The binder, an antibody Fv, covered a surface of a DUF4160 domain-containing protein from Desulfovibrionaceae that was formed mainly by β-strands and adjoining loops. This surface combined histidines and hydrophobic side chains with a lysine and a glutamate. All structures and binding effects described here were computed rather than measured, and may be mistaken.

Target sequence: MLVSGEKLISPTIHRINKIKISLNANDHNSPHIHVVSPDFIVLINIRTCEVFKGQARAAQLNDVLSWVKENQEWLLEEWEKRGK

Starting Fv: VH: QVQLQQSGAEVMKPGASVKISCKGTGYDSDGDFFEWVKQRPGHGLERIGEIFLLYRGPNYNEKFRGKATFTADKSSKTAYMQLSSLTSEDSAVYYCARSTEDNPYMDYWGQGTSVTVSS VL: DVLMTQTPLSLPVSLGDQASISCRSSQSLSDSLIRNSVEWYLQKPGQSPKLLIYKVSNRASGVPDRFSGSGSGTDFTLKISRVEAEDLGVYYCFQNLLASATFGGGTKLEIK

Modelled complex:
Amino acid sequence: MLVSGEKLISPTIHRINKIKISLNANDHNSPHIHVVSPDFIVLINIRTCEVFKGQARAAQLNDVLSWVKENQEWLLEEWEKRGK
Amino acid sequence: QVQLQQSGAEVMKPGASVKISCKGTGYDSDGDFFEWVKQRPGHGLERIGEIFLLYRGPNYNEKFRGKATFTADKSSKTAYMQLSSLTSEDSAVYYCARSTEDNPYMDYWGQGTSVTVSS
Amino acid sequence: DVLMTQTPLSLPVSLGDQASISCRSSQSLSDSLIRNSVEWYLQKPGQSPKLLIYKVSNRASGVPDRFSGSGSGTDFTLKISRVEAEDLGVYYCFQNLLASATFGGGTKLEIK
């Protein structure tokens, strides 16, 4: 927990090649993940498994979206832990 | 109140570079995307790209790759766009806009920065 | 790239008229993996653009209910049920689907 109020990049929870996936704080946002690569950044809603911010081509995201769909329950549990 | 304040108008020579700033104030959230939009007279709006402030990670429209370069200073909530190798086609008003993780739409806009490239 | 084509380019109206502006995308914006996002912006003379509609049909905060958005696939429409003087300006549709986000060419709403 940040005592100083300073913003930090959350640790990577999963990697697919050069793509890093992380969960941030859930105080105010719908459940989502940050998907960061050298070529793009997108935000994906965990409940809908859909990109809602950022731009990437569908081909760049196929493996990520499959992984999110397959791990949706675990991601929602991890999201809830961070909102506690 | 959320405000985006852009740097002032620029008159530039062909071949030069210019750097435009956009400072966000009146909010504390860390989920900012700064969007950049070009408007030439008679040509409507063109989206140049965005930068996610948290990661300083840019995403460019392919048309502007190599023309525009985005940077940001996270602590001051300031985004920058540099335009290189200026030509008359770069004469336009350039807007910044804010979108966020919570509101991923351009709901706040800067006042615009006029860039004039003259021989 | 997704091309957004707006019609008409100029829409002369009398105050109180209904106005309808069309936006057509070159590709379907219905993708089962990526949620399409069509937005509408108004730029009044001498001002920065302002968000009117997001996610096809949702009004942004403070936008009067005389504005409505609709559409799916490739065809999207903005309607104004009773045009007021404050509605005059240039309207832009915008798609925020994967790859390059793109504005339409604009529709100028003006008095006859």

Numbering is sequential along each chain. Binder residues are marked heavy or light, and residues with no chain label belong to the target. Each mutant was compared with the parent sequence, the best design up to that point.

## Mutant 1: CDR-H2 and CDR-L3

Heavy Y55L with light N96S greatly reduced predicted binding. Heavy Tyr55 had rested against Ile9, His34, Val36 and Ile41 and hydrogen-bonded to His34, whereas light Asn96 only grazed Gln55. Leucine lacks the reach and hydroxyl of tyrosine, making it the likelier cause, but the mutant could not be placed reliably on the target and the two effects were not separated.

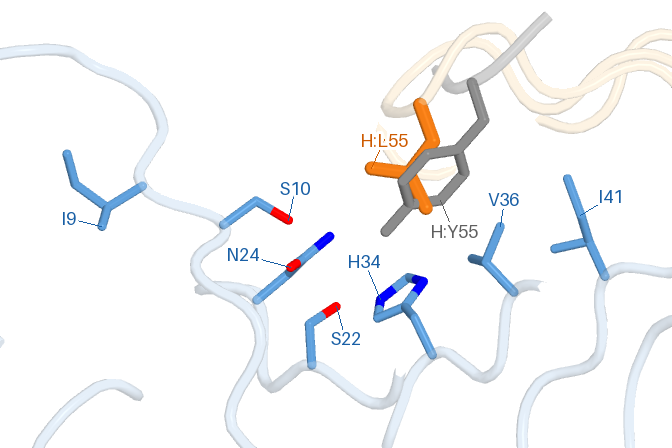
Heavy Y55L near Ile9, His34, Val36 and Ile41, with the old side chain in gray, the new one in orange and target residues in blue. Here and below, any dashes link polar atoms that lie close in one sampled model; some don't hold up in repeat predictions, and the text doesn't count them.

## Mutant 2: CDR-H3, CDR-L1 and CDR-L3

With heavy D102W and light R35G/A99F, computed binding went up. Light Phe99 lay against Arg57, a good partner for an aromatic ring, where alanine had made a backbone hydrogen bond to Ala56. Light position 35 exchanged its packing and salt bridge with Glu50 for a backbone hydrogen bond to Val51. Heavy Asp102 had brushed His28 and Asn29, but the tryptophan found no consistent partner, and heavy Glu101 stopped packing against Leu43. No single mutation could be credited, and all three entered the parent sequence.

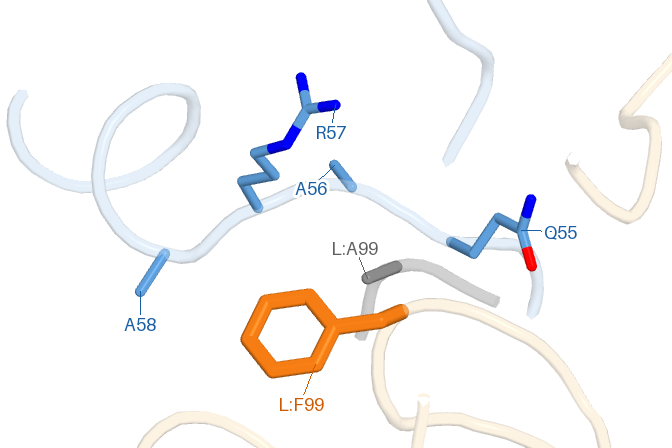
Light A99F beside Gln55, Ala56, Arg57 and Ala58.

## Mutant 3: CDR-H2

Heavy N59V was strongly disfavored by the calculation. The asparagine had hydrogen-bonded to the backbone of Ile41, in a target strand. A valine side chain cannot make that bond, which may explain why no dependable binding mode emerged.

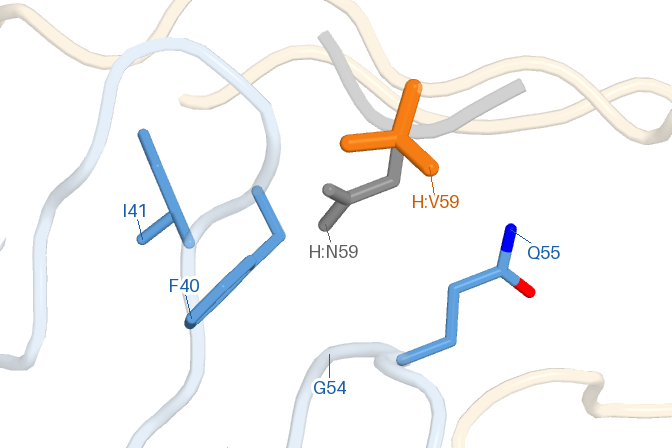
Heavy N59V, overlaid on the parent pose, near Phe40, Ile41 and Gln55.

## Mutant 4: CDR-H2, CDR-H3 and CDR-L1

Heavy Y55L/W102E with light L33N was predicted to be very harmful, leaving the complex poorly defined. Heavy Trp102 had no regular contact to lose, and light Leu33 bonded to Val51 through its backbone, which asparagine could in principle also do. Removal of the heavy Tyr55 ring from its patch around His34, shared with mutant 1, was the more obvious suspect.

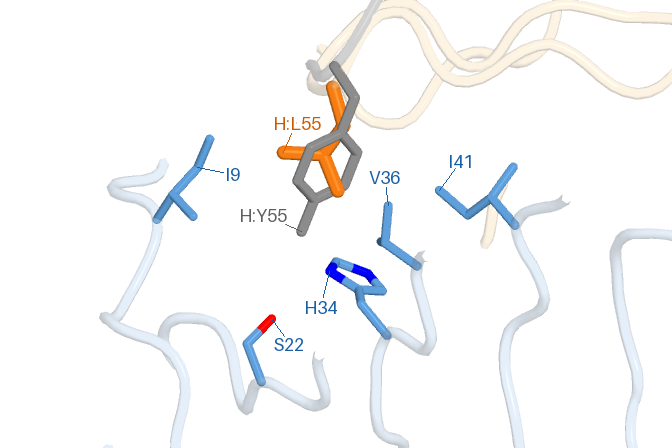
Heavy Y55L among Ile9, Ser22, His34, Val36 and Ile41.

## Mutant 5: CDR-H3 and CDR-L1

Computed binding fell steeply for heavy S99V with light D31G, and the model settled on no clear pose. Heavy Ser99 had hydrogen-bonded to Lys53, so valine removed a polar partner from a charged group. Light Asp31 had no lasting target contact, although glycine could have loosened its loop.

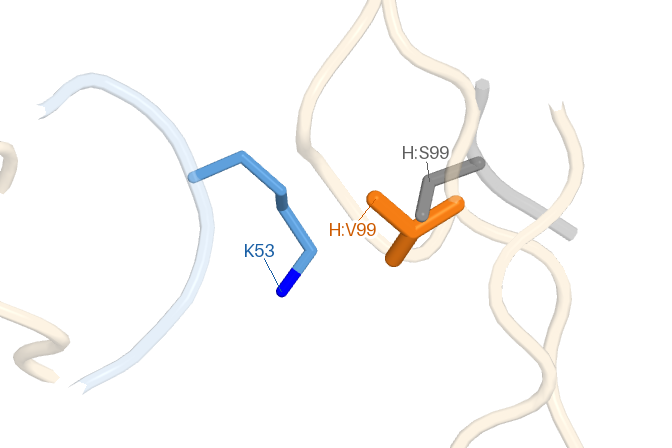
Heavy S99V next to Lys53.

## Mutant 6: CDR-H2

Heavy F52V alone sharply reduced predicted binding. The phenylalanine had packed against His34 and Ile41, the same patch used by heavy Tyr55. Valine is hydrophobic but probably too short to span both residues, and the mutant's placement was uncertain.

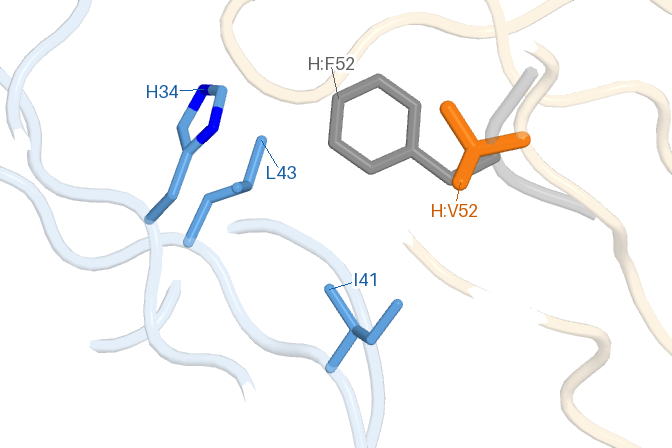
Heavy F52V, superimposed on the parent pose, with His34, Ile41 and Leu43.

## Mutant 7: CDR-H3 and CDR-L1

The calculation heavily disfavored heavy E101Q with light G35N. Heavy Glu101 had hydrogen-bonded to Asn24, His32 and His34; glutamine kept the histidines but lost Asn24, along with the negative charge. Light Asn35 only skimmed Glu50 and Val51, without the backbone bond to Val51 that glycine had made. Either loss could have been responsible.

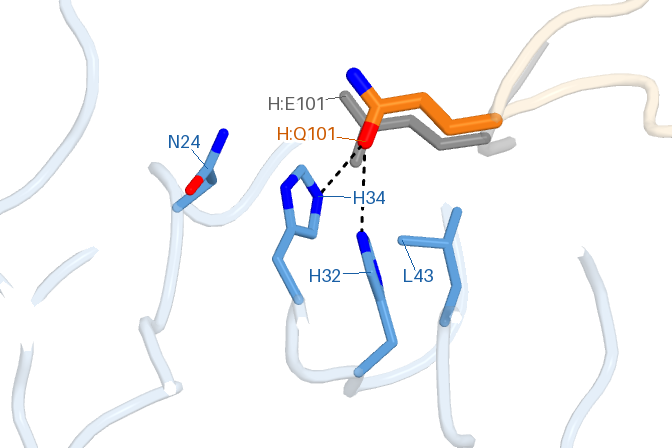
Heavy E101Q facing Asn24, His32 and His34.

## Mutant 8: CDR-H1 and CDR-H3

Heavy E35N/W102H/P104T lowered computed binding substantially and gave no trustworthy complex. Heavy Glu35 had formed a salt bridge with Lys53, and heavy Pro104 had packed against the same lysine, while heavy Trp102 lacked a stable partner. Neutralizing the acid and replacing the rigid proline may together have undone the site that held Lys53.

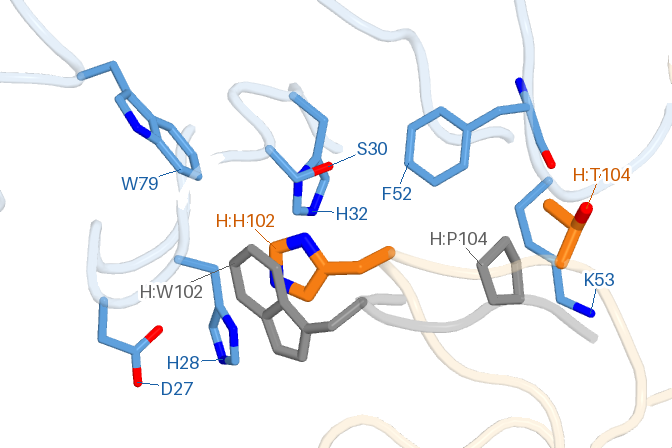
Heavy W102H/P104T, overlaid on the parent pose, near His28, His32, Phe52 and Lys53.

## Mutant 9: CDR-H1 and CDR-H3

Predicted binding was much reduced by heavy F33Q/P104M. Heavy Phe33 had covered Leu43 and, with heavy Pro104, flanked Lys53. A polar glutamine and a flexible methionine would probably enclose the lysine's hydrocarbon stem less well than the two rings, though the mutant's own contacts could not be established.

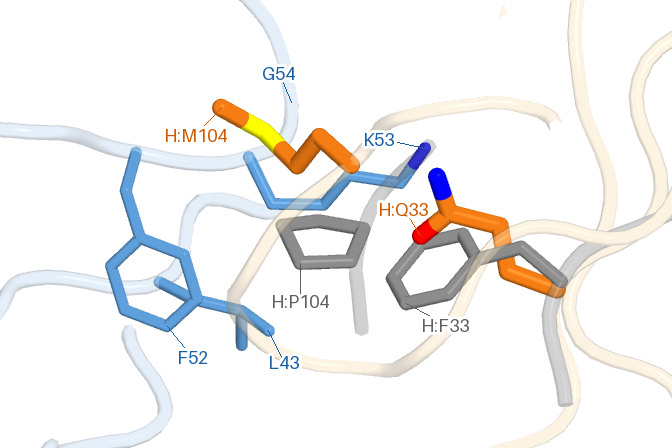
Heavy F33Q/P104M, set on the parent pose, around Leu43, Phe52 and Lys53.

## Mutant 10: CDR-H2 and CDR-L3

Heavy Y55A with light L97Y was predicted to be highly harmful. Alanine removed the ring that had covered Ile9, His34, Val36 and Ile41, while tyrosine added bulk where light Leu97 had already met the target's Phe52. A gap at one site or crowding at the other could account for the unresolved pose.

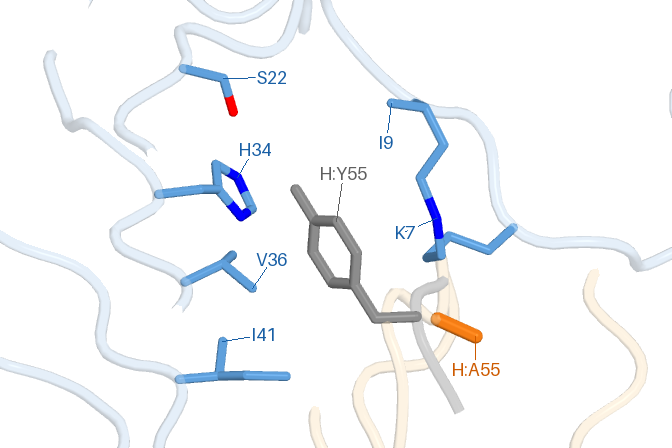
Heavy Y55A opposite Ile9, His34, Val36 and Ile41.

## Mutant 11: CDR-H3 and CDR-L1

For heavy E101M with light S32Y/I34N, computed binding dropped markedly and no convincing arrangement was found. Light Ser32 had only a marginal contact with Glu50, as did light Ile34 with Glu50 and Val51. Methionine could not reproduce the hydrogen bonds from heavy Glu101 to Asn24, His32 and His34. Together with mutant 7, this suggested a preference for the acid, although neither mutant tested it alone.

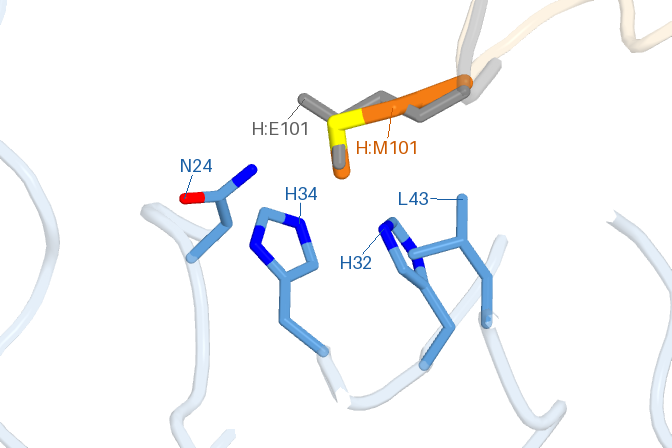
Heavy E101M, overlaid on the parent pose, beside Asn24, His32 and His34.

## Mutant 12: CDR-H3 and CDR-L3

Heavy W102M with light N96Q/F99M was strongly disfavored, and its modelled position was unreliable. The clearest contact at stake was that of light Phe99 with Arg57, since light Asn96 only grazed Gly54 and heavy Trp102 made none consistently. These contacts did not readily explain so large an effect, given that the starting design had adopted a pose with alanine at light position 99.

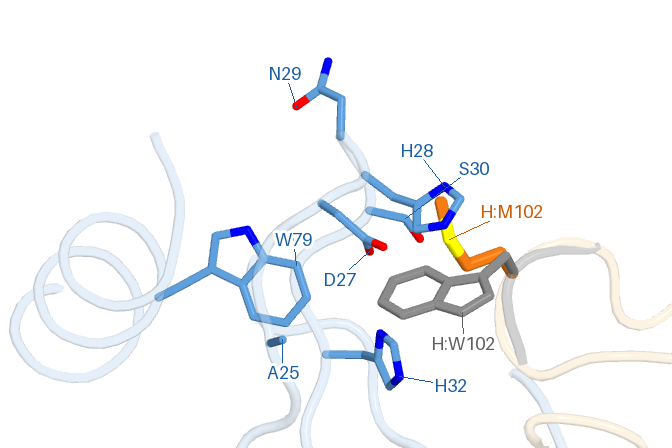
Heavy W102M, placed on the parent pose, near His28, Asn29, His32 and Trp79.

## Mutant 13: CDR-H2 and CDR-H3

Heavy Y55V/P104W caused a large fall in predicted binding, with no well-defined complex. Valine, like leucine and alanine before it, probably could not cover the patch around His34 as heavy Tyr55 had. Tryptophan also put a much larger ring where heavy Pro104 had fitted against Lys53, so both sites may have suffered.

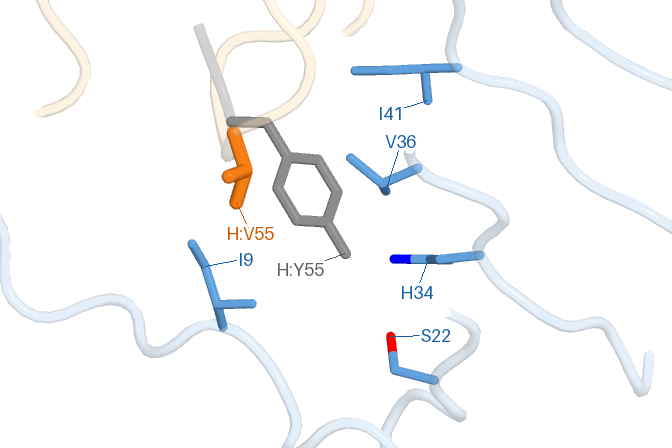
Heavy Y55V, superimposed on the parent pose, with Ile9, His34, Val36 and Ile41.

## Mutant 14: CDR-H2, CDR-L1 and CDR-L3

Computed binding went far down with heavy F52V and light L33F/F99S, and the pose was again indeterminate. The mutations removed the rings lying against His34, Ile41 and Arg57, and enlarged light Leu33, whose backbone had bonded to Val51. Because heavy F52V had been enough for a large loss in mutant 6, little could be inferred about the light-chain mutations.

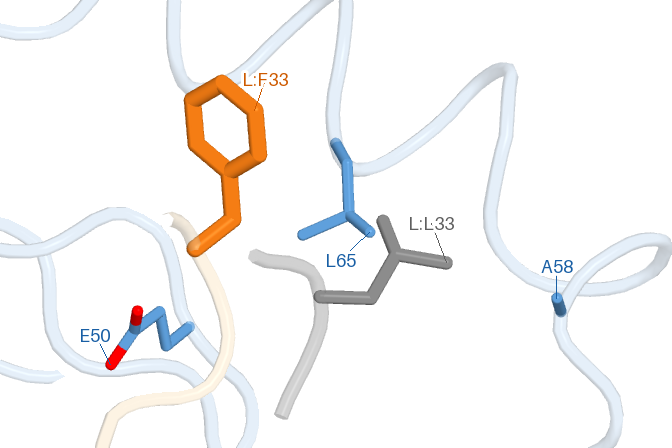
Light L33F, overlaid on the parent pose, near Glu50, Ala58 and Leu65.

## Mutant 15: CDR-H3

On its own, heavy S99V was predicted to be severely harmful. As in mutant 5, the hydroxyl that had bonded to Lys53 was gone and the Fv could not be positioned with confidence. This mutation thus sufficed without light D31G, presumably because a branched, nonpolar group suited the lysine's charged tip poorly.

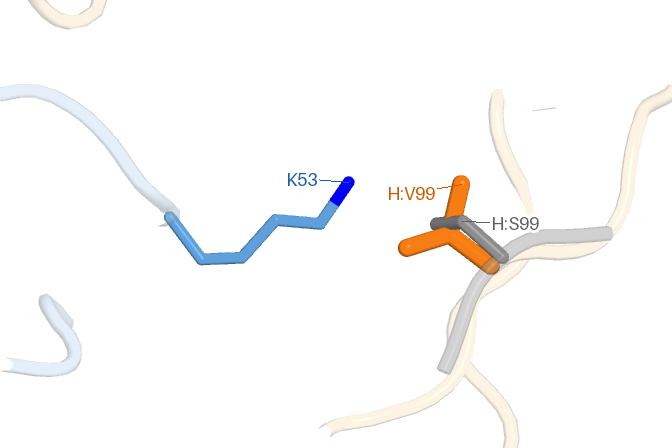
Heavy S99V, set on the parent pose, beside Lys53.

## Mutant 16: CDR-H2 and CDR-L1

Heavy P58T with light N36T improved predicted binding. Heavy Thr58 lightly touched Asp39, Phe40 and Ile41, where proline had made no persistent contact; light position 36 had no regular partner before or after. Nearby, heavy Phe33 gained packing against Ile41, while heavy Tyr55 gained Ser22 but gave up Ile41 and its hydrogen bond to His34. Removing the proline may have let CDR-H2 settle differently, although its effect was not isolated. Both mutations joined the parent sequence.

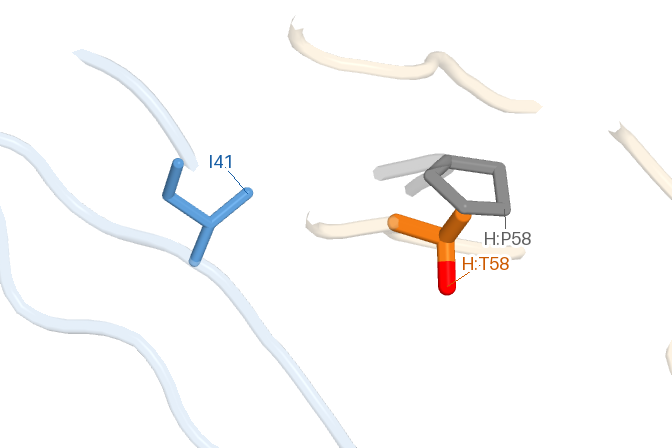
Heavy P58T next to Ile41.

## Mutant 17: CDR-H2

The single mutation heavy Y55L greatly reduced computed binding and left no credible pose. In this parent sequence the tyrosine packed against Ser22 and His34 without hydrogen-bonding to the histidine. Its value therefore seemed to lie in the size and flat shape of its ring, consistent with the losses in the other leucine, alanine and valine mutants.

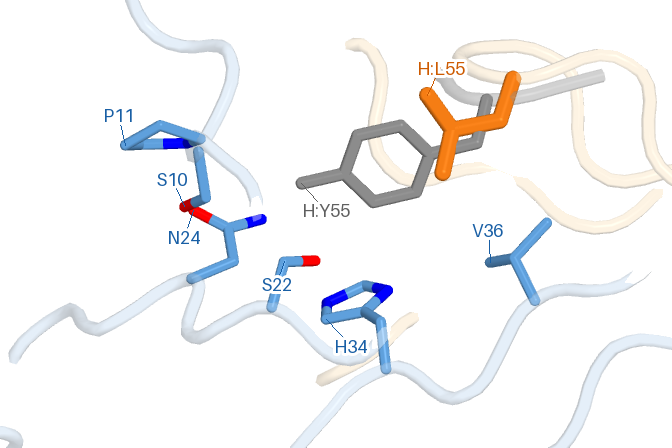
Heavy Y55L near Ser22, Asn24, His34 and Val36.

## Mutant 18: CDR-L1

Light G35V was favored by the calculation and was retained. Valine preserved the backbone hydrogen bond to Val51 and added packing against the target's Glu50 and Phe52. Light Leu33 also reached Ala58, while light Ile34 lost its packing with Val51. Valine's β-branched shape suits strand-like pairing, and it probably supplied a close nonpolar fit that glycine and asparagine had not.

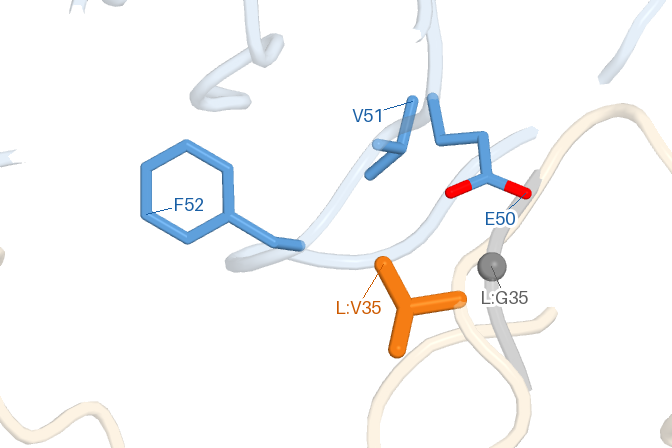
Light G35V alongside Glu50, Val51 and Phe52.

## What the target wants from a binder

Mutant 18 was the best design overall, differing from the start by heavy P58T/D102W and light R35V/N36T/A99F. Its predicted binding was much improved over the starting Fv, and its interface was modelled with moderate confidence.

Final sequence: VH: QVQLQQSGAEVMKPGASVKISCKGTGYDSDGDFFEWVKQRPGHGLERIGEIFLLYRGTNYNEKFRGKATFTADKSSKTAYMQLSSLTSEDSAVYYCARSTEWNPYMDYWGQGTSVTVSS VL: DVLMTQTPLSLPVSLGDQASISCRSSQSLSDSLIVTSVEWYLQKPGQSPKLLIYKVSNRASGVPDRFSGSGSGTDFTLKISRVEAEDLGVYYCFQNLLFSATFGGGTKLEIK

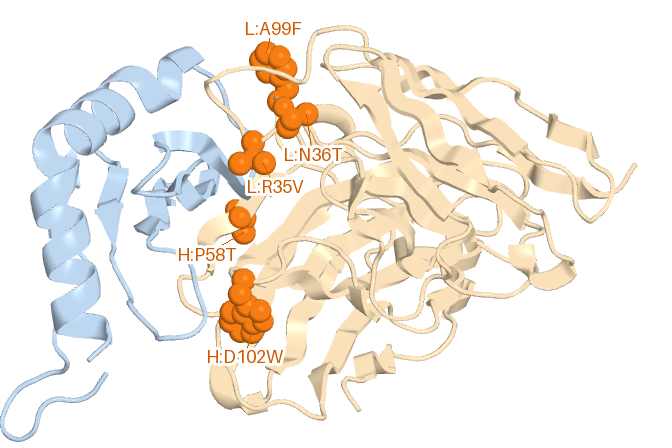
The final complex, with the target in pale blue, the binder in pale orange and side chains that differ from the start as orange spheres.

The predictions favored enclosing Lys53 with both polar and nonpolar groups. Heavy Glu35 and heavy Glu50 supplied salt bridges, heavy Ser99 a small hydrogen-bonding side chain, and heavy Phe33, heavy Pro104 and light Leu97 the packing. On the strands around His34, they favored aromatic rings at heavy positions 52 and 55, with heavy Asn59 bonding to the Ile41 backbone and, less certainly, an acid at heavy position 101 facing His32 and His34.

Along Glu50 to Ala58, the favored design combined backbone pairing with hydrophobic contact. Light Leu33 and light Val35 bonded to Val51, and light Leu97 and light Phe99 to Ala56, with the phenylalanine also covering Arg57. A compact, branched side chain suited light position 35, and the original salt bridge to the target's Glu50 appeared dispensable.

The clearest changes to avoid, each predicted to be very harmful alone, were smaller aliphatic residues in place of heavy Phe52 or heavy Tyr55, and valine in place of heavy Asn59 or heavy Ser99. Replacements of heavy Phe33, Glu35, Glu101 and Pro104 were also disfavored, but only in combinations, so the case for keeping them rested largely on their modelled contacts.